Researcher: The target is a bacterial acetyltransferase: MQNTIIQKAVNKDLNSILEITKDALNAMKTMNFHQWDENYPNEIVFQEDIQAQELYVFKENDEILGFICINEKFKPEFYKQVIFNKNYDDKAFYLHRLAVKQNAKGKGVAQKLLNFCENFALENHKASLRADTHSKNFPMNSLFKKLDFNFCGNFDIPNYQDPFLAYEKILNQKAF

The starting minibinder is: QSKLDVTFPELREMIAISYKRFKEVKEMVEEEGTPEAVEELGILISILIILKREFDAQTGGNI

Predicted complex (target, then binder):
Amino acid sequence: MQNTIIQKAVNKDLNSILEITKDALNAMKTMNFHQWDENYPNEIVFQEDIQAQELYVFKENDEILGFICINEKFKPEFYKQVIFNKNYDDKAFYLHRLAVKQNAKGKGVAQKLLNFCENFALENHKASLRADTHSKNFPMNSLFKKLDFNFCGNFDIPNYQDPFLAYEKILNQKAF
Amino acid sequence: QSKLDVTFPELREMIAISYKRFKEVKEMVEEEGTPEAVEELGILISILIILKREFDAQTGGNI
């Protein structure tokens, strides 16, 4: 029987997280886009996510197969053409830095991490999940569509040649 | 919230420079942990945390 759990990352998880990140960066190069590089996300980014208790890992038999960061951060400067439901601007969680180990693709790890984030948000009285990804990250864009995230527009970040696509999922229970 | 008066390209350059030095000093500490290297490592970690928080404030940490 597979032993699976999603839990907060701890400091001992850092090397596994960095290995998955390096593989994800190489996969992005193979798909001809550069969402990440050698300077971001870096070791300190993940250490801060862990210390803030915002980073979660998916484990199977004590092996980390993927991770995601969830918090309340918001970026209005780059979202000029992005249309979120403004009534939820202070009732949303934002998803960041999702990656899945390359040899674990096809096991639904990303979907399970996103489902966890939906339940986590509902438990914390949030009304929506918000996320974005590179326009050429077709697996992530397809997954957001499959999981009923709504497309909310695109935006440009300086020094990126391709736009990022933004999404919002309105959750079934109301934020309180 | 953004706490620094820097553009996003400037912030990315500051991160790149600081992270390069962090990796160098971390290796020095691991090979021979002089008090000077250990102190510099601590300072670089503090700087990189500030820069990461600014990165997240400007981008929402979604990249």

Modeller: All structures and effects on binding here are a prediction model's presumably reasonable guesses, not measurements.

Researcher: The first trial swaps binder Phe55 to Val and Asp56 to Leu. Phe55 rests against target Tyr40, and Asp56 forms a salt bridge with target Arg97. What happens?

Modeller: Predicted binding is much weaker, with no reliable placement of the binder. Losing an aromatic contact, a charge pair or both could be responsible.

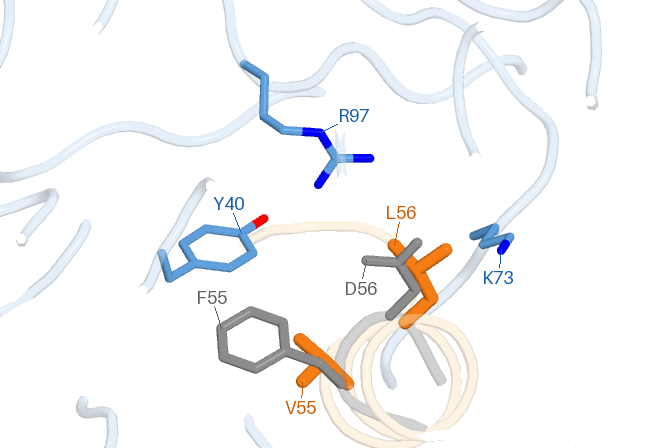
Phe55 to Val and Asp56 to Leu, overlaid near target Tyr40 and Arg97, with old side chains gray, new ones orange and target residues blue. These views use one predicted model apiece and draw its polar contacts as dashes; the text counts only contacts that most of the models share.

Researcher: What about Phe22 to Ala, Leu48 to Phe and Thr59 to Tyr? On the target, Phe22 touches Glu43 and Ile44, Leu48 touches Ile44, and Thr59 touches Phe78.

Modeller: The calculation strongly disfavors them and leaves the complex uncertain. Removing one ring while adding others may spoil the fit.

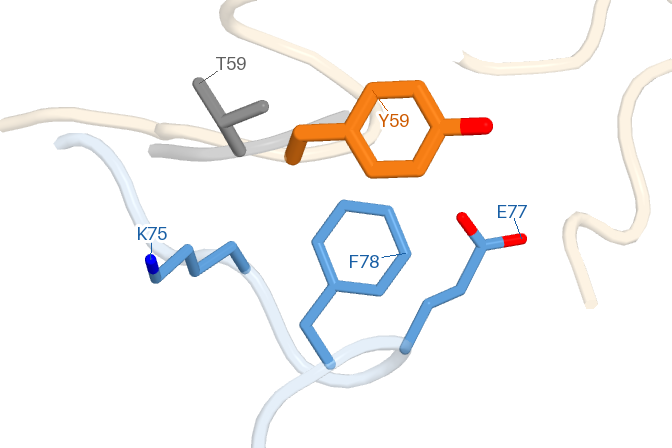
Thr59 to Tyr, overlaid near target Glu77 and Phe78.

Researcher: And Arg12 to Trp, Phe55 to Leu and Gln58 to Phe? Arg12 pairs with target Asp37, Phe55 meets target Tyr40, and Gln58 grazes target Glu77 and Phe78.

Modeller: A large predicted loss, without a dependable structure. Tryptophan cannot replace the salt bridge, which may contribute.

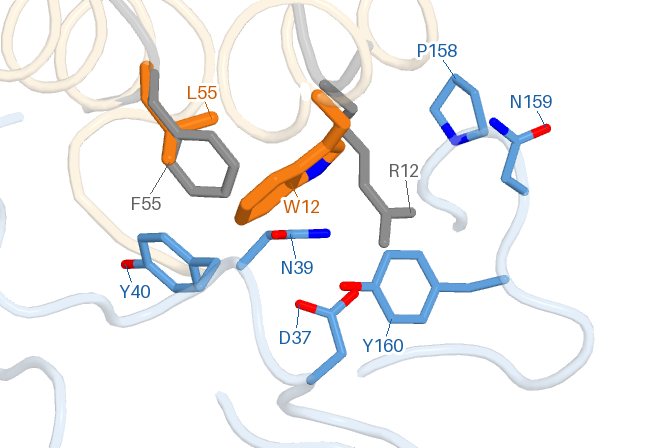
Arg12 to Trp and Phe55 to Leu, overlaid near target Asp37 and Tyr40.

Researcher: Ile45 and Leu48, in the binder's second helix, both lean on target Ile44. How do Ile45 to Val and Leu48 to Met fare?

Modeller: The variant is predicted to bind far worse, and its position is unclear. Both replacements are hydrophobic, so shape probably matters here too.

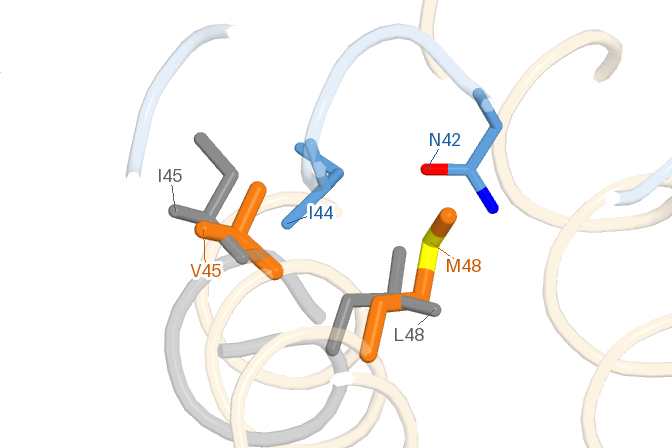
Ile45 to Val and Leu48 to Met near target Asn42 and Ile44.

Researcher: Next come Pro9 to Ile, Arg12 to Glu and Leu48 to Met. The old residues contact target Pro158, Asp37 and Ile44, respectively.

Modeller: Predicted binding is weaker. Ile9 meets target Asn159, Met48 keeps target Ile44, and binder Tyr19 loses its hold on target Glu43. Glu12 puts a negative charge beside target Asp37, probably turning attraction into repulsion.

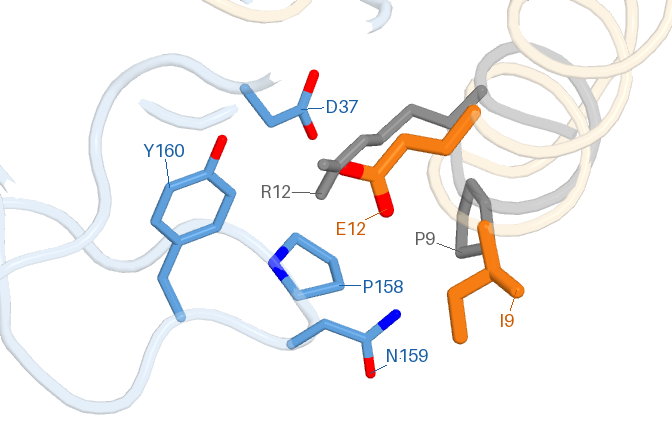
Pro9 to Ile and Arg12 to Glu near target Asp37, Pro158 and Asn159.

Researcher: In the binder's tail, what about Gly61 to Glu and Ile63 to Asn? Their backbones hydrogen-bond to target Arg97 and Gln35, respectively, and Ile63 also lies against Gln35.

Modeller: The modelled interface deteriorates sharply, leaving no trustworthy arrangement. The tail may miss glycine's flexibility or a nonpolar end.

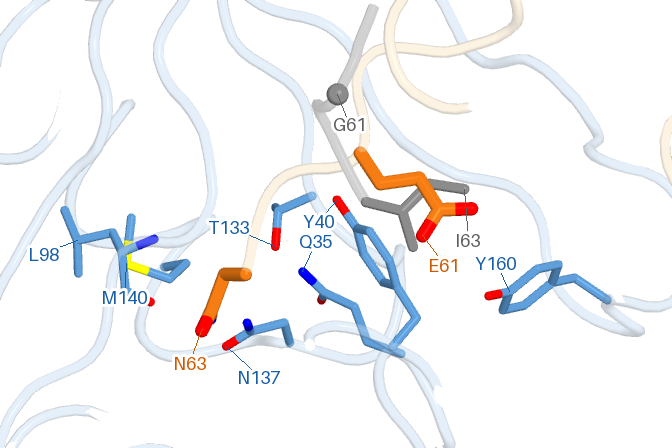
Gly61 to Glu and Ile63 to Asn, overlaid near target Gln35 and Tyr40.

Researcher: Take Phe22 to Asn, Gln58 to Ile and Thr59 to Lys. Phe22 covers target Glu43 and Ile44, Gln58 skims target Glu77 and Phe78, and Thr59 rests on that same Phe78.

Modeller: These are heavily disfavored by the calculation. The new contacts are unresolved, though asparagine and lysine may suit those hydrophobic partners poorly.

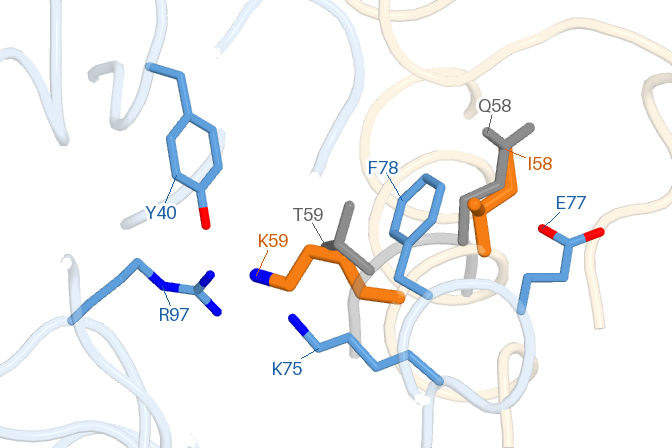
Gln58 to Ile and Thr59 to Lys, overlaid near target Glu77 and Phe78.

Researcher: What of Gln58 to Thr, Gly60 to Tyr and Ile63 to Gln? Gln58 brushes target Glu77 and Phe78, Gly60's backbone bonds to target His96, and Ile63 holds target Gln35.

Modeller: Predicted binding is far weaker, and no convincing complex emerges. A ring replacing glycine could crowd the start of the tail.

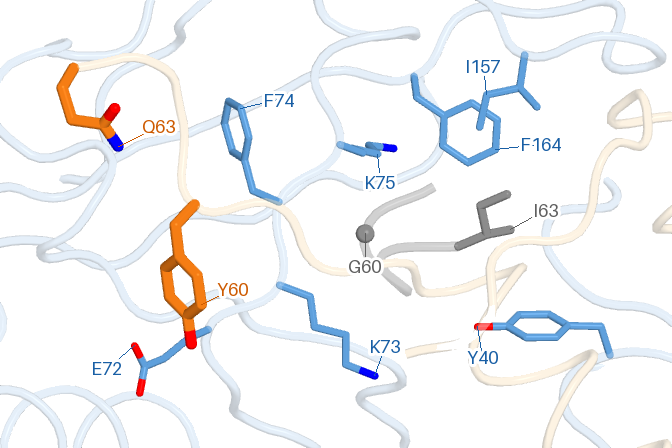
Gly60 to Tyr and Ile63 to Gln, overlaid near target Lys73, Ile157 and Phe164.

Researcher: How about Tyr19 to Arg with Leu48 to Trp? Tyr19 lies against target Asn42 and Glu43, hydrogen-bonding to the latter's backbone, while Leu48 touches target Ile44.

Modeller: The predicted loss is large, with the binder's placement in doubt. Tryptophan may be too bulky there, or arginine a poor substitute for the ring.

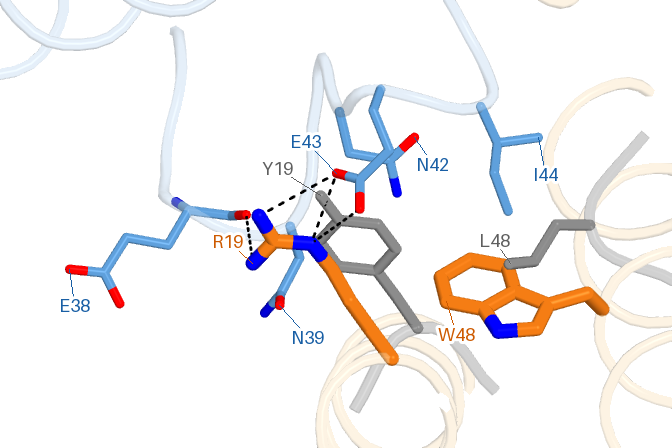
Tyr19 to Arg and Leu48 to Trp near target Asn42, Glu43 and Ile44.

Researcher: And from those same contacts, Tyr19 to Gln with Leu48 to Ala?

Modeller: This is also predicted to bind much worse, without a credible geometry. Smaller side chains probably leave target Asn42 through Ile44 poorly covered. The starting design remains the best design so far.

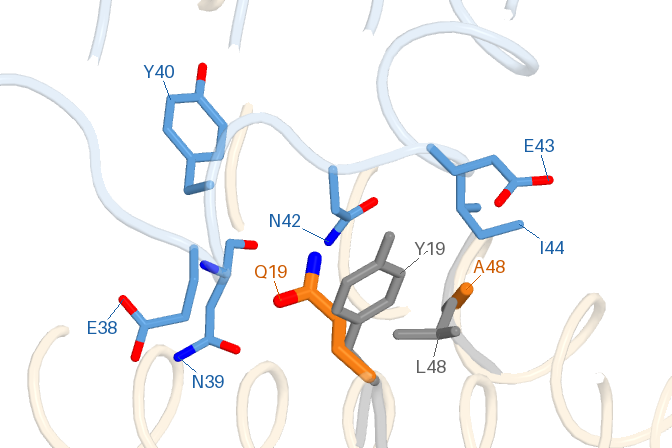
Tyr19 to Gln and Leu48 to Ala, overlaid near target Asn42, Glu43 and Ile44.

Researcher: Next are Gln58 to Arg and Ile63 to Leu. Gln58 hardly reaches target Glu77 and Phe78, and Ile63 sits against target Gln35.

Modeller: Predicted binding is stronger, and both swaps carry forward. Arg58 lies against target Glu77 and Phe78, with a salt bridge to the first and a backbone hydrogen bond to the second. Leu63 keeps the backbone bond to target Gln35, adds one to target Asp132, and enters a pocket lined by target Ile68, Leu95, His96, Leu98, Met140 and Phe144. Charge pairing, hydrophobic burial or both may outweigh the packing lost at binder Pro9 and Asn62.

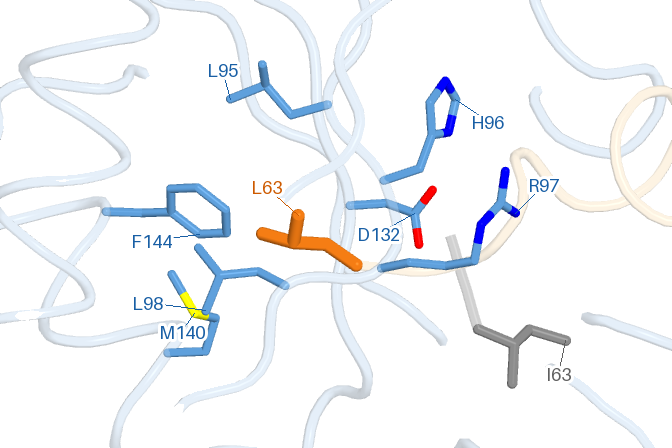
Ile63 to Leu, overlaid near target Leu95, Leu98, Met140 and Phe144.

Researcher: What about Lys3 to Leu, Arg53 to Asn and Ala57 to Arg? Lys3 has no lasting target contact, Arg53 pairs with target Glu48, and Ala57 shares a backbone hydrogen bond with target Glu77.

Modeller: The calculation favors them, and all are kept. Arg57 retains the backbone bond and adds a salt bridge to target Glu77, a plausible reason, since neither Leu3 nor Asn53 steadily touches the target. Binder Ala16 and Ile49 also gain contact with target Asn39 and Glu48, respectively, although binder Lys52 loses its salt bridges.

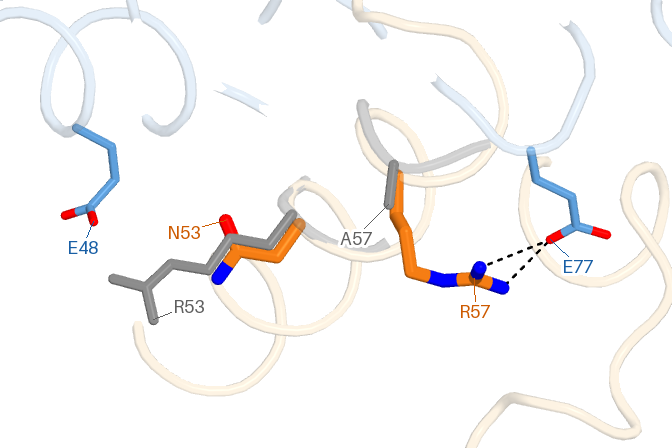
Arg53 to Asn and Ala57 to Arg near target Glu48 and Glu77.

Researcher: Then Arg57 to Phe and Gly61 to Ser? Arg57 has that salt bridge, while Gly61 now only grazes target Tyr40, His96 and Arg97.

Modeller: A predicted loss. Phe57 keeps just the backbone bond. Ser61 hydrogen-bonds to target Leu95, His96 and Asp132, but binder Gly60 loses its bond to that histidine. The new bonds apparently fail to offset this and the missing charge pair.

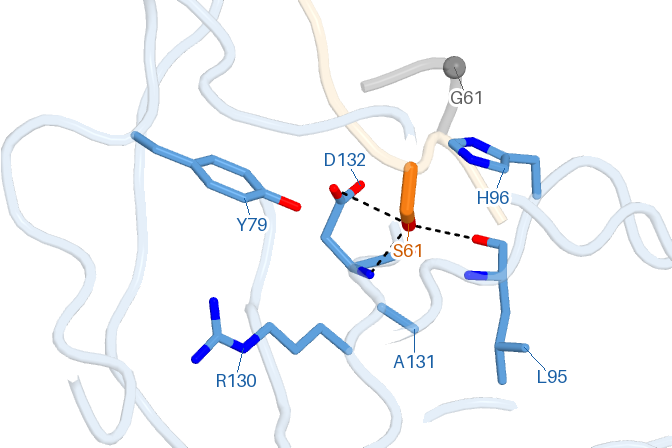
Gly61 to Ser, overlaid near target Leu95, His96 and Asp132.

Researcher: How do Arg57 to Ala, Arg58 to Gln and Leu63 to Ile fare? The arginines hold target Glu77 and Phe78 between them, and Leu63 occupies the pocket.

Modeller: Against the best design so far, the modelled interface deteriorates greatly. Ala57 and Gln58 scarcely reach the target, and Ile63 lies outside the pocket, on target Gln35, Ile157 and Phe164. Releasing both attachments together probably explains it.

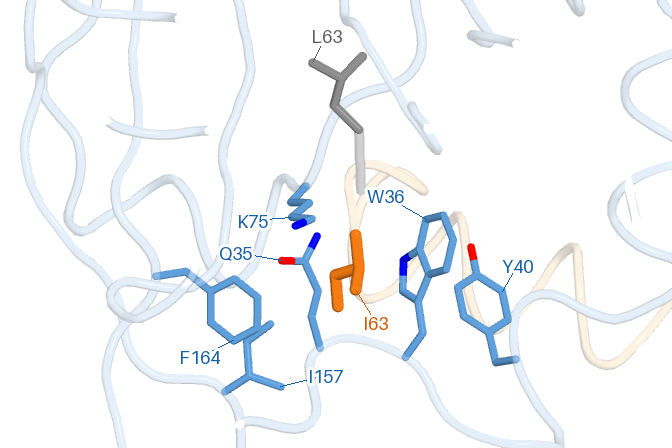
Leu63 to Ile, overlaid near target Gln35, Ile157 and Phe164.

Researcher: Consider Phe22 to Tyr, Ile49 to Arg and Lys52 to Tyr. Phe22 touches target Glu43 and Ile44, Ile49 touches target Glu48, and Lys52 meets target Val45 and Glu48 near the like-charged Arg97.

Modeller: Predicted binding is about the same, so none is kept. Tyr22 hydrogen-bonds to target Glu43, Arg49 pairs with target Glu48, and Tyr52 hydrogen-bonds to target Asn39 and Asn42. Binder Ile15 and Ala16 lose contact with target Asn39, so gains and losses may cancel.

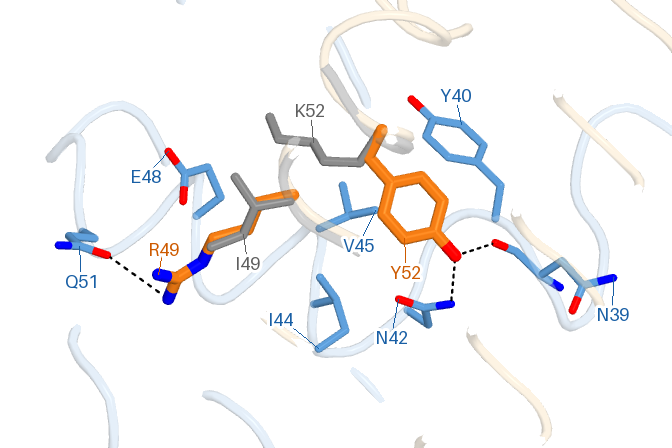
Ile49 to Arg and Lys52 to Tyr near target Asn39, Asn42 and Glu48.

Researcher: And Gln1 to Met, Tyr19 to Phe and Asn62 to Phe? Gln1 has no steady partner, and Tyr19 still holds target Asn42 and Glu43. Asn62 hydrogen-bonds to target Arg97 and Asp132 and touches target Phe164.

Modeller: This is predicted to bind better and becomes the best design so far. Phe62 keeps the backbone bond to target Arg97 and nestles among target Gln35, Trp36, Ile157, Tyr160 and Phe164. Met1 stays free, and Phe19 retains only target Asn42. Placing a ring in that aromatic patch seems the likeliest benefit, though the swap is not isolated.

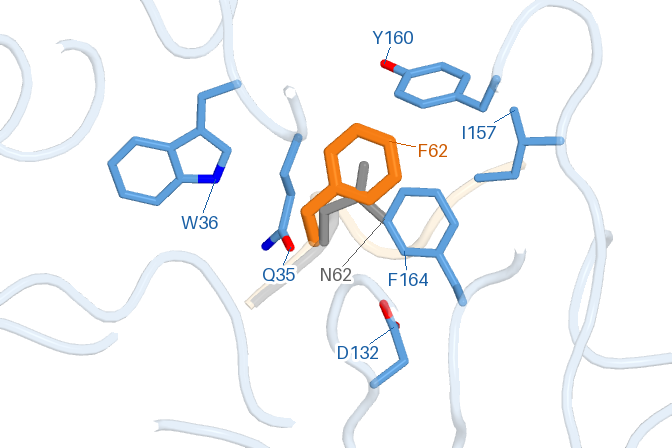
Asn62 to Phe near target Trp36, Ile157, Tyr160 and Phe164.

Researcher: What about Phe22 to His and Arg58 to Val? Phe22 covers target Glu43 and Ile44, while Arg58 makes backbone bonds with target Glu77 and Phe78 and leans on the latter.

Modeller: The pair is disfavored by the calculation. Val58 preserves those bonds and touches both partners, whereas His22 loses target Ile44. That missing hydrophobic contact may be the cost.

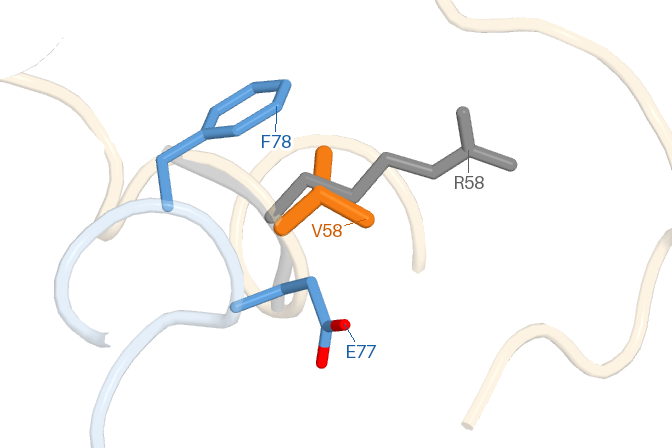
Arg58 to Val near target Glu77 and Phe78.

Researcher: Take Arg57 to Lys, Arg58 to Val and Phe62 to Tyr. The arginines bond to target Glu77 and Phe78, and Phe62 sits in the aromatic patch.

Modeller: A large predicted loss follows. Lys57 gives up target Glu77, and Val58 touches target Phe78 without its backbone bonds. Tyr62 stays in the patch and hydrogen-bonds to target Tyr160, while binder Leu63 loses target Met140. Since Val58 keeps its bonds in the previous trial, Lys57 or Tyr62 may be disturbing the helix end.

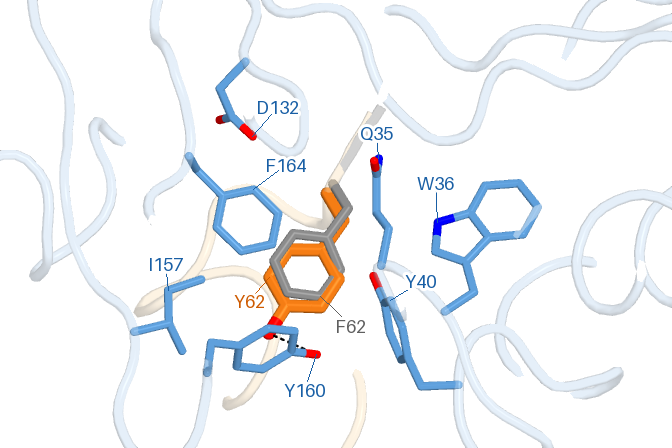
Phe62 to Tyr near target Trp36, Tyr40 and Tyr160.

Researcher: How about Phe22 to Tyr, Phe62 to Asn and Leu63 to Ala? Phe22 rests on target Glu43 and Ile44, Phe62 in the aromatic patch and Leu63 in the pocket.

Modeller: Predicted binding is essentially unchanged, and the swaps are not kept. Tyr22 adds a hydrogen bond to target Glu43, and Ala63 touches only target Phe164. Asn62 hydrogen-bonds to target Gln35, Trp36, Leu95, Arg97 and Asp132, suggesting that a polar network can stand in for the tail's hydrophobic contacts.

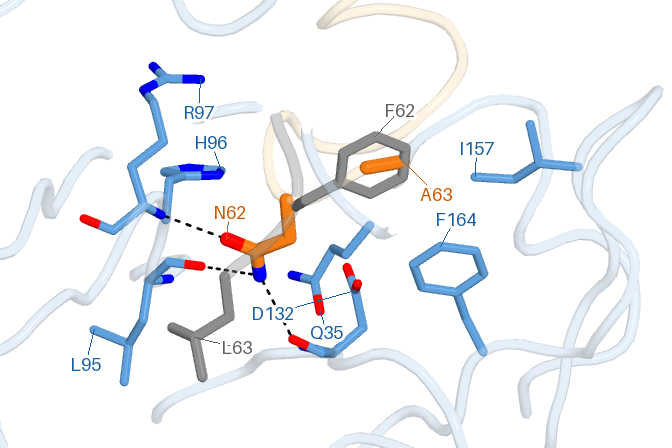
Phe62 to Asn and Leu63 to Ala near target Gln35, Arg97, Asp132 and Phe164.

Researcher: Which design is best overall?

Modeller: The one carrying Gln1 to Met, Lys3 to Leu, Tyr19 to Phe, Arg53 to Asn, Ala57 to Arg, Gln58 to Arg, Asn62 to Phe and Ile63 to Leu. It is predicted to bind far better than the start, and its sequence is: MSLLDVTFPELREMIAISFKRFKEVKEMVEEEGTPEAVEELGILISILIILKNEFDRRTGGFL

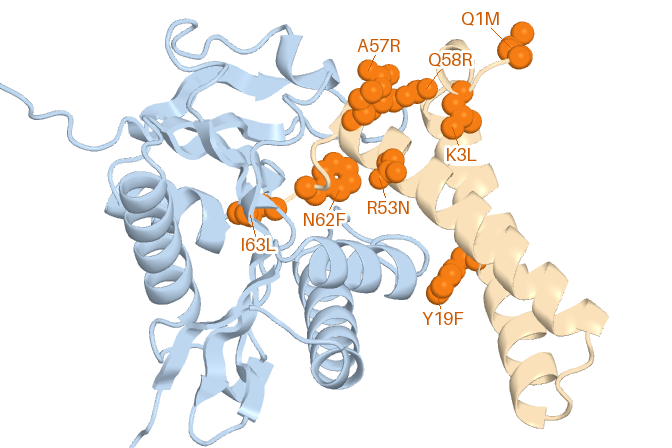
The whole final complex, with the target pale blue, the binder pale orange and side chains that differ from the start as orange spheres.

Researcher: What does this target want from a binder?

Modeller: The predictions favor arginines at binder positions 57 and 58, with backbone bonds to target Glu77 and Phe78 and a salt bridge to the glutamate. In the tail, they favor glycines at 60 and 61, Phe62 against the aromatic patch and Leu63 in the hydrophobic pocket, although Asn62 with Ala63 does about as well alongside Tyr22.

Along the helices, they favor aromatic rings at binder 19, 22 and 55, with Ile45 and Leu48 fitted against target Ile44. Binder Arg12 and Asp56 supply opposite charges for target Asp37 and Arg97.

Because the swaps come in groups, single-position lessons are inferences. The predictions argue against an acid facing target Asp37, reduced cover on target Tyr40 or Ile44, larger residues in place of the tail glycines, and changes that loosen the hold on target Glu77 and Phe78.